Biochemist: The target is ferrous iron transport protein A from a Bacillota bacterium: MPLPFAPIGKQLRIVKIRGEEKNNKHLAALGLVPGESILLMSEQNGAVVINVKESRLGLDRAVSMGIEVVVIA

The starting binder is a nanobody, numbered sequentially along its chain: QVQLQESGGGLVQPGGSLRLSCAASGSSLRGYAVGWYRQAPGKQRELVAAIFTSGGTDYADSVKGRFTISRDNAKNTVYLQMNSLKPEDTAVYYCTAARQSSPVEYWGQGTQVTVSS

Structural biologist: All structures and binding effects here are computed predictions, not laboratory measurements.

Biochemist: Does the nanobody bind better with its Phe52 changed to Gly?

Structural biologist: No, it is predicted to be far worse. Phe52, in the binder's CDR2 loop, rests against target Pro4, Phe5, Asn45, Gly46, Arg61 and Met65. The Gly variant has no reliable placement, probably because removing the side chain leaves that largely nonpolar patch uncovered.

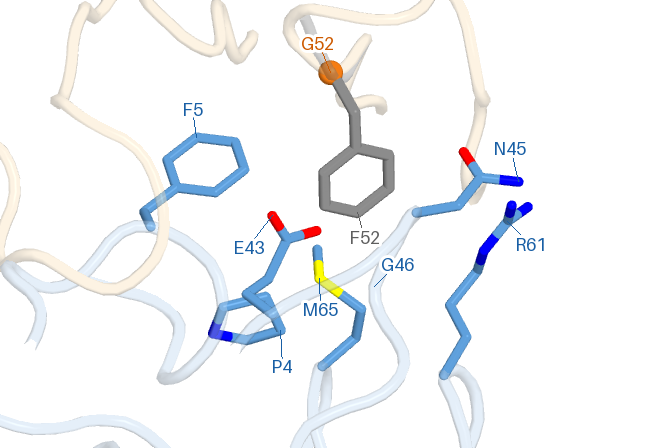
Phe52 to Gly overlaid on the parent pose, with the old side chain gray, the new residue orange and target residues, including Phe5, Asn45 and Met65, blue. Dashes in these pictures mark polar contacts in a single prediction; some don't hold up in repeat predictions, and the text doesn't count them.

Biochemist: Would changing binder Ser102 to Trp help?

Structural biologist: Probably not; it looks far worse. This CDR3 serine only grazes target Pro7, and with Trp the binding arrangement becomes uncertain. The large indole may not fit at this edge of the interface.

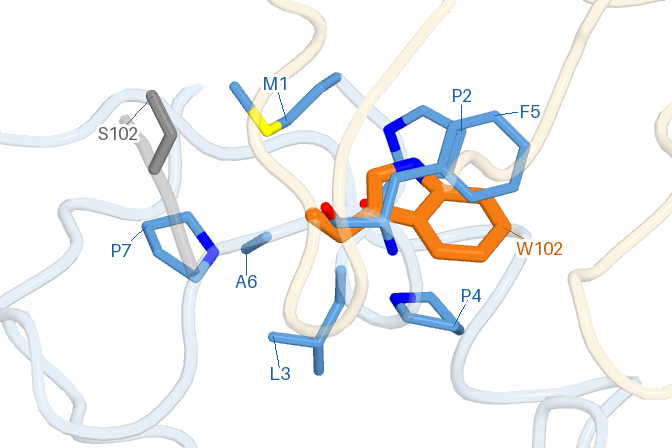
Ser102 to Trp overlaid on the parent pose, near target Met1 through Pro7.

Biochemist: What is the expected effect of Gln100 to Met with Glu105 to Tyr, both in CDR3?

Structural biologist: They are expected to diminish binding greatly. Binder Gln100 hydrogen-bonds to the backbone of target Pro4 and Ala6, pairs backbone to backbone with Ile8, and lies against Ile8 and Glu43. Binder Glu105 touches target Met1. The variant has no dependable pose. Met cannot replace an amide's hydrogen bonds, but either change could be responsible.

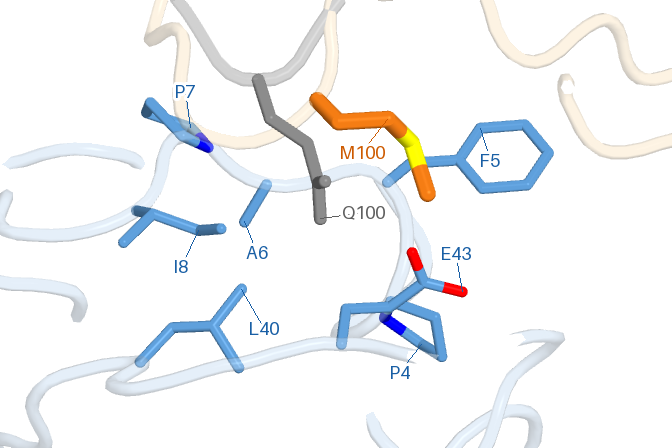
Gln100 to Met overlaid on the parent pose, near target Pro4, Ala6 and Ile8.

Biochemist: Is binder Pro103 to Trp a favourable change?

Structural biologist: No, it is predicted to be strongly unfavourable. Pro103, in CDR3, sits against target Val71, while the contacts of Trp are uncertain. Added bulk or the loss of proline's backbone constraint could be the cause.

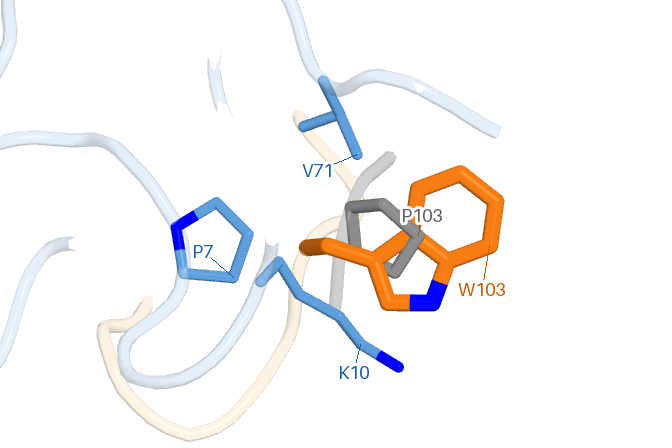
Pro103 to Trp, with target Pro7, Lys10 and Val71.

Biochemist: Does the binder do better with Ser54 to Pro and Ser102 to Trp?

Structural biologist: No, predicted binding is far worse. Ser54 in CDR2 hydrogen-bonds to target Asn45, and Pro lacks its hydroxyl. The variant cannot be placed confidently, but Trp102 does that alone, so the proline's own effect is unknown.

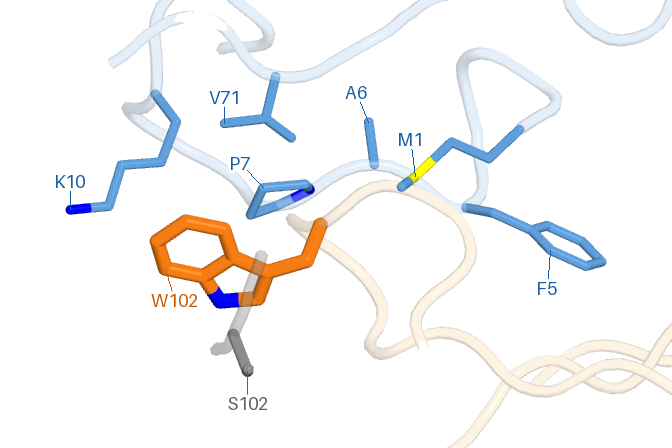
Ser102 to Trp overlaid on the parent pose, near target Pro7, Lys10 and Val71.

Biochemist: Would Gly56 to Val with Val104 to Ile improve the binder?

Structural biologist: Probably not; it looks much worse. The backbone of Gly56 in CDR2 hydrogen-bonds to target Asn45, while Val104 in CDR3 has no consistent contact. No clear pose emerges for the pair. A branched residue may distort a backbone shape that glycine allows, though neither change is isolated.

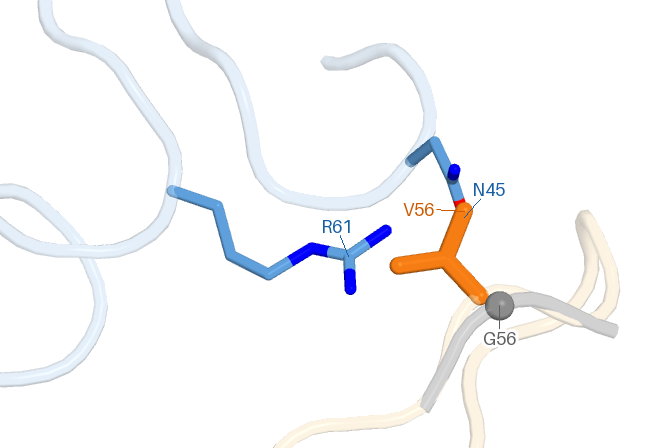
Gly56 to Val overlaid on the parent pose, near target Asn45 and Arg61.

Biochemist: What should we expect from binder Ser102 to Asp?

Structural biologist: Essentially no effect on predicted binding, so the parent sequence stays. Asp brushes target Pro7 just as Ser does, although binder Gly56 loses its backbone bond to target Asn45. This position seems to accept a small charged group more readily than a bulky ring.

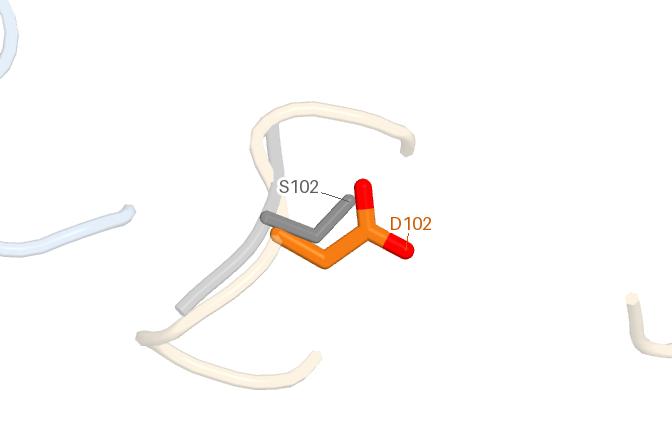
Ser102 to Asp, with no target residue close enough to draw.

Biochemist: Is binder Gln100 to Arg favourable?

Structural biologist: No, it is modelled as unfavourable. Gln bonds to the target backbone at Pro4 and Ala6, whereas Arg yields no trustworthy contacts. Arg can also donate hydrogen bonds, and target Glu43 is nearby, so I suspect its length and shape suit the site poorly.

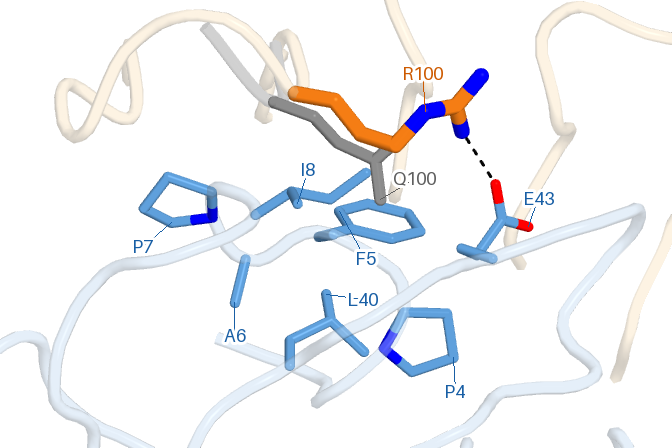
Gln100 to Arg, with target Pro4, Ala6, Ile8 and Glu43.

Biochemist: Does the nanobody bind better with its Pro103 changed to Tyr?

Structural biologist: No, the prediction is far worse. The proline's contact with target Val71 gives way to an unresolved pose. As with Trp, a larger aromatic surface apparently cannot substitute for the compact proline ring.

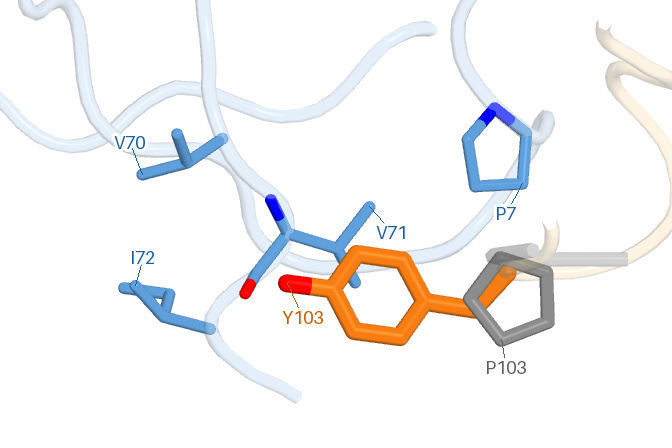
Pro103 to Tyr overlaid on the parent pose, near target Pro7 and Val71.

Biochemist: Would Pro103 to Val make the binder better?

Structural biologist: Probably not; it too looks far worse. Val is small and nonpolar, a reasonable neighbour for target Val71, yet it gives no convincing pose. Bulk alone therefore seems insufficient as an explanation. All three replacements free the backbone, suggesting that proline holds CDR3 in shape.

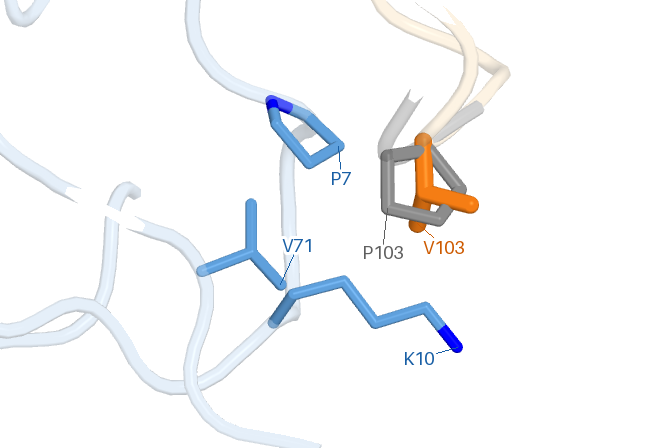
Pro103 to Val, with target Pro7, Lys10 and Val71.

Biochemist: What is the expected effect of Ala33 to Phe with Arg99 to Ile in the binder?

Structural biologist: They are expected to diminish binding. Ala33 in CDR1 lies against target Phe5, which Arg99 in CDR3 only skims. The new contacts are unclear. A phenyl ring in place of a methyl may crowd target Phe5, but the Ile could also contribute.

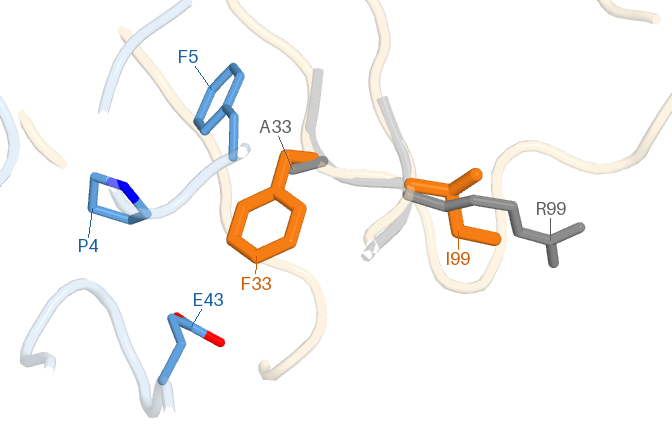
Ala33 to Phe and Arg99 to Ile, with target Pro4, Phe5 and Glu43.

Biochemist: Is binder Gln100 to Asn favourable?

Structural biologist: Yes, it is predicted to be favourable, and this becomes the parent sequence. Asn keeps the hydrogen bonds to the backbone of target Pro4, Ala6 and Ile8, and the packing against Ile8 and Glu43. Elsewhere, binder Ser54 loses its bond to target Asn45. These contacts do not explain the gain; perhaps an amide one methylene shorter makes the same bonds with less flexibility to give up.

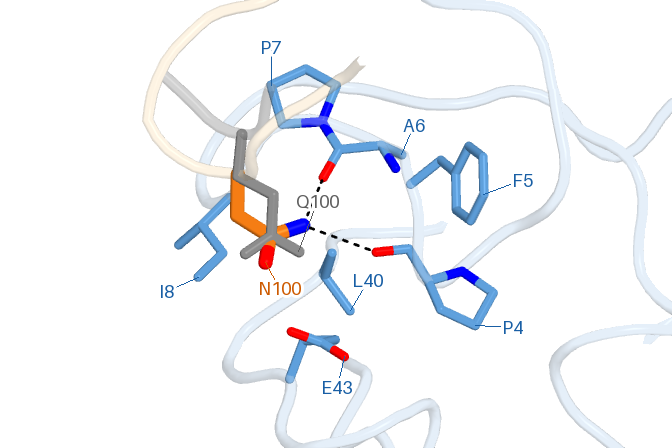
Gln100 to Asn, with target Pro4, Ala6, Ile8 and Glu43.

Biochemist: Does that new parent bind better with Arg99 to Ser?

Structural biologist: No, it is predicted to be about the same, so Arg stays. Arg lightly touches target Phe5, and Ser makes similarly faint contact with Phe5, Ala6 and Pro7. Neither length nor positive charge seems important here.

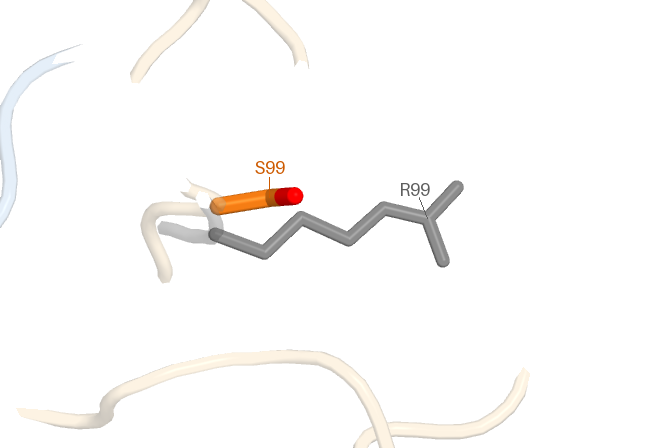
Arg99 to Ser, with no target residue near enough to show.

Biochemist: Would Gly35 to Pro with Phe52 to Val improve the binder?

Structural biologist: Probably not; it looks far worse. Gly35 in CDR1 just reaches target Phe5, and binder Phe52 covers the patch around Phe5, Asn45 and Met65. The variant's placement is uncertain. Pro might strain the backbone, or Val might be too short for the patch; this round cannot separate them.

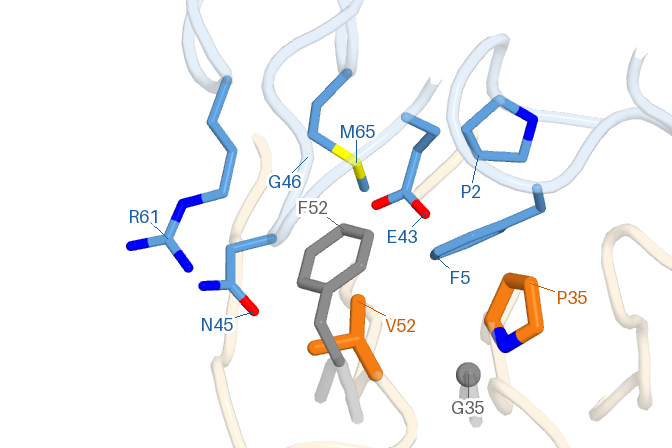
Phe52 to Val and Gly35 to Pro, with target Pro2, Phe5, Asn45 and Met65.

Biochemist: What should we expect from binder Asn100 to Phe with Glu105 to Phe?

Structural biologist: A large drop in predicted binding. In the parent, Asn100 bonds to the target backbone and Glu105 meets target Met1; with both rings, no reliable arrangement appears. Losing the amide is a plausible cost, although position 105 again changes alongside it.

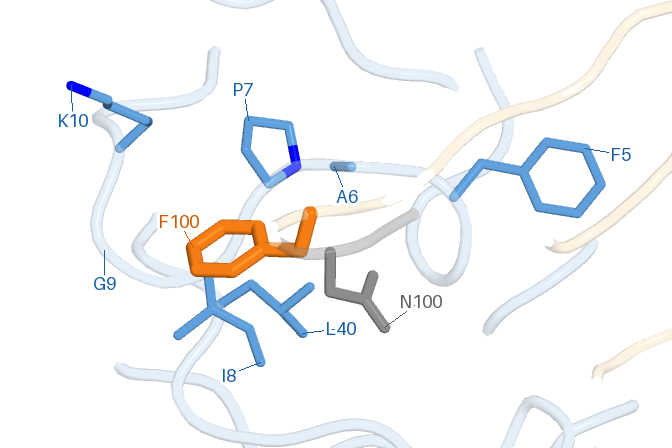
Asn100 to Phe overlaid on the parent pose, near target Ala6, Pro7 and Ile8.

Biochemist: Is binder Ser54 to Tyr favourable?

Structural biologist: No, it is computed to be very unfavourable. In this parent, Ser54 has only a glancing contact with target Asn45, and the Tyr variant cannot be positioned with confidence. With so little contact to lose, crowding by the ring seems the likelier cause.

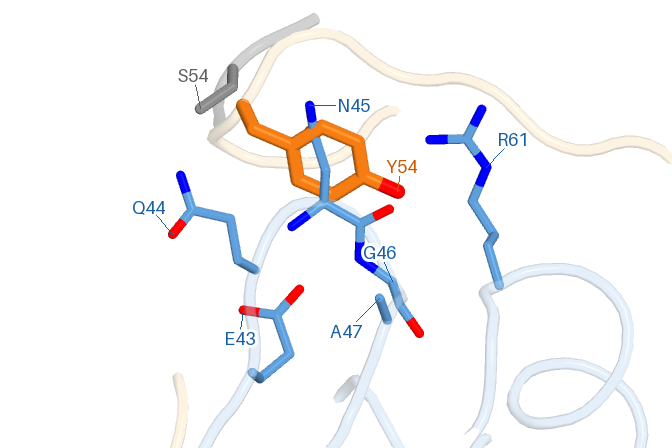
Ser54 to Tyr overlaid on the parent pose, near target Asn45, Gly46 and Arg61.

Biochemist: Does the binder do better with Phe52 to Leu and Ser101 to Thr?

Structural biologist: Yes, predicted binding is far better, and both changes enter the parent sequence. Leu52 still rests against target Phe5, Asn45 and Arg61, without Phe's packing against Pro4, Gly46 and Met65. Position 101 in CDR3 has no steady target contact as Ser or Thr. Binder Tyr37, in the framework, gains packing against target Glu68 and regains a hydrogen bond to it seen in the starting design.

Leu may let the surfaces settle together more comfortably, or the branched Thr may steady CDR3. Neither is tried alone, so the credit belongs to the pair.

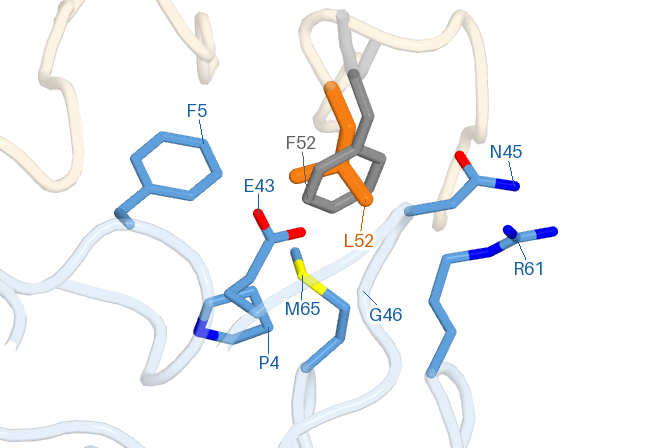
Phe52 to Leu, with target Phe5, Asn45, Arg61 and Met65.

Biochemist: Would Ala33 to Ile with Pro103 to Ile make this binder better?

Structural biologist: Probably not; it looks much worse. Binder Ala33 sits against target Phe5, while binder Pro103 now only brushes target Pro7 and Val71. The variant lacks a credible pose. Losing proline could suffice, given the earlier rounds, and crowding at position 33 may add to it.

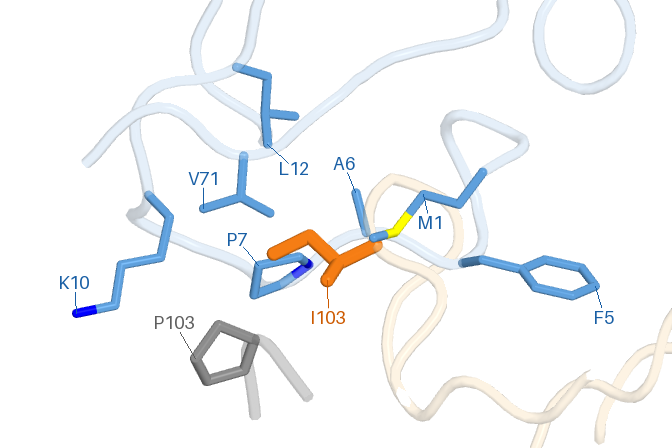
Pro103 to Ile overlaid on the parent pose, near target Pro7 and Val71.

Biochemist: What is the expected effect of binder Ala33 to Gly?

Structural biologist: It is expected to leave binding about the same, so Ala stays. Without the methyl, contact with target Phe5 becomes marginal. Binder Leu52 gains packing against target Gly46 and Met65, but binder Tyr37 loses its bond and packing with target Glu68, and binder Gly56 its bond to target Asn45. The gains and losses may cancel.

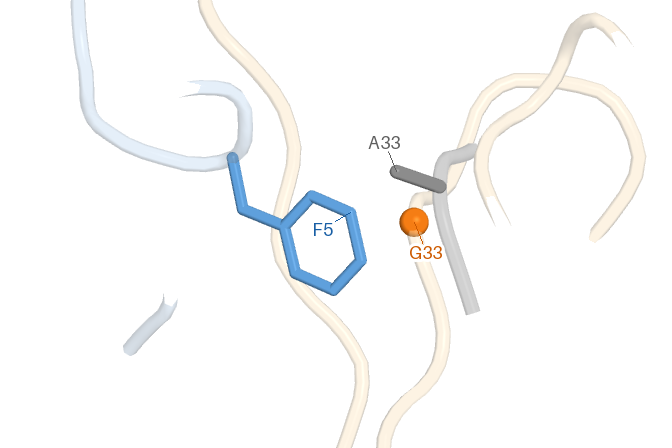
Ala33 to Gly, with target Phe5.

Biochemist: Which design comes out best overall?

Structural biologist: The one carrying Phe52 to Leu, Gln100 to Asn and Ser101 to Thr. It is predicted to bind far better than the start, with moderate confidence in the modelled interface.

Its sequence is: QVQLQESGGGLVQPGGSLRLSCAASGSSLRGYAVGWYRQAPGKQRELVAAILTSGGTDYADSVKGRFTISRDNAKNTVYLQMNSLKPEDTAVYYCTAARNTSPVEYWGQGTQVTVSS

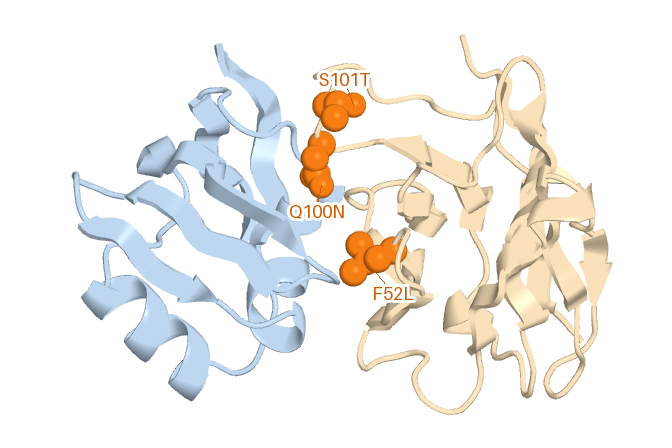
The whole final complex, with the target pale blue, the binder pale orange and the side chains of binder Leu52, Asn100 and Thr101 as orange spheres.

Biochemist: So what does this target want from a binder?

Structural biologist: The predictions favour compact nonpolar side chains around target Phe5: binder Ala33, Ala50 and Ala98, plus a larger hydrophobic residue at 52, best as Leu accompanied by Thr101. At binder position 100 they favour an amide, Asn over Gln, facing the target backbone at Pro4 and Ala6.

Around that centre, the backbones of binder Gly56 and Thr57 hydrogen-bond to target Asn45 and Arg61, respectively. Binder Asp58 forms a salt bridge with target Arg18, and binder Tyr37 bonds to target Glu68. Binder Leu47 and Glu105 lie against target Pro2 and Met1.

The predictions also favour keeping binder Pro103, probably for loop shape, and tolerate Gly33, Ser99 or Asp102 without gain. They argue against stripping the side chain from 52, putting Arg at 100, or adding large aromatics at 54, 102 or 103. Bulk at 33 or 56, nonpolar residues at 100 and aromatics at 105 also look risky, though that evidence comes only from paired changes.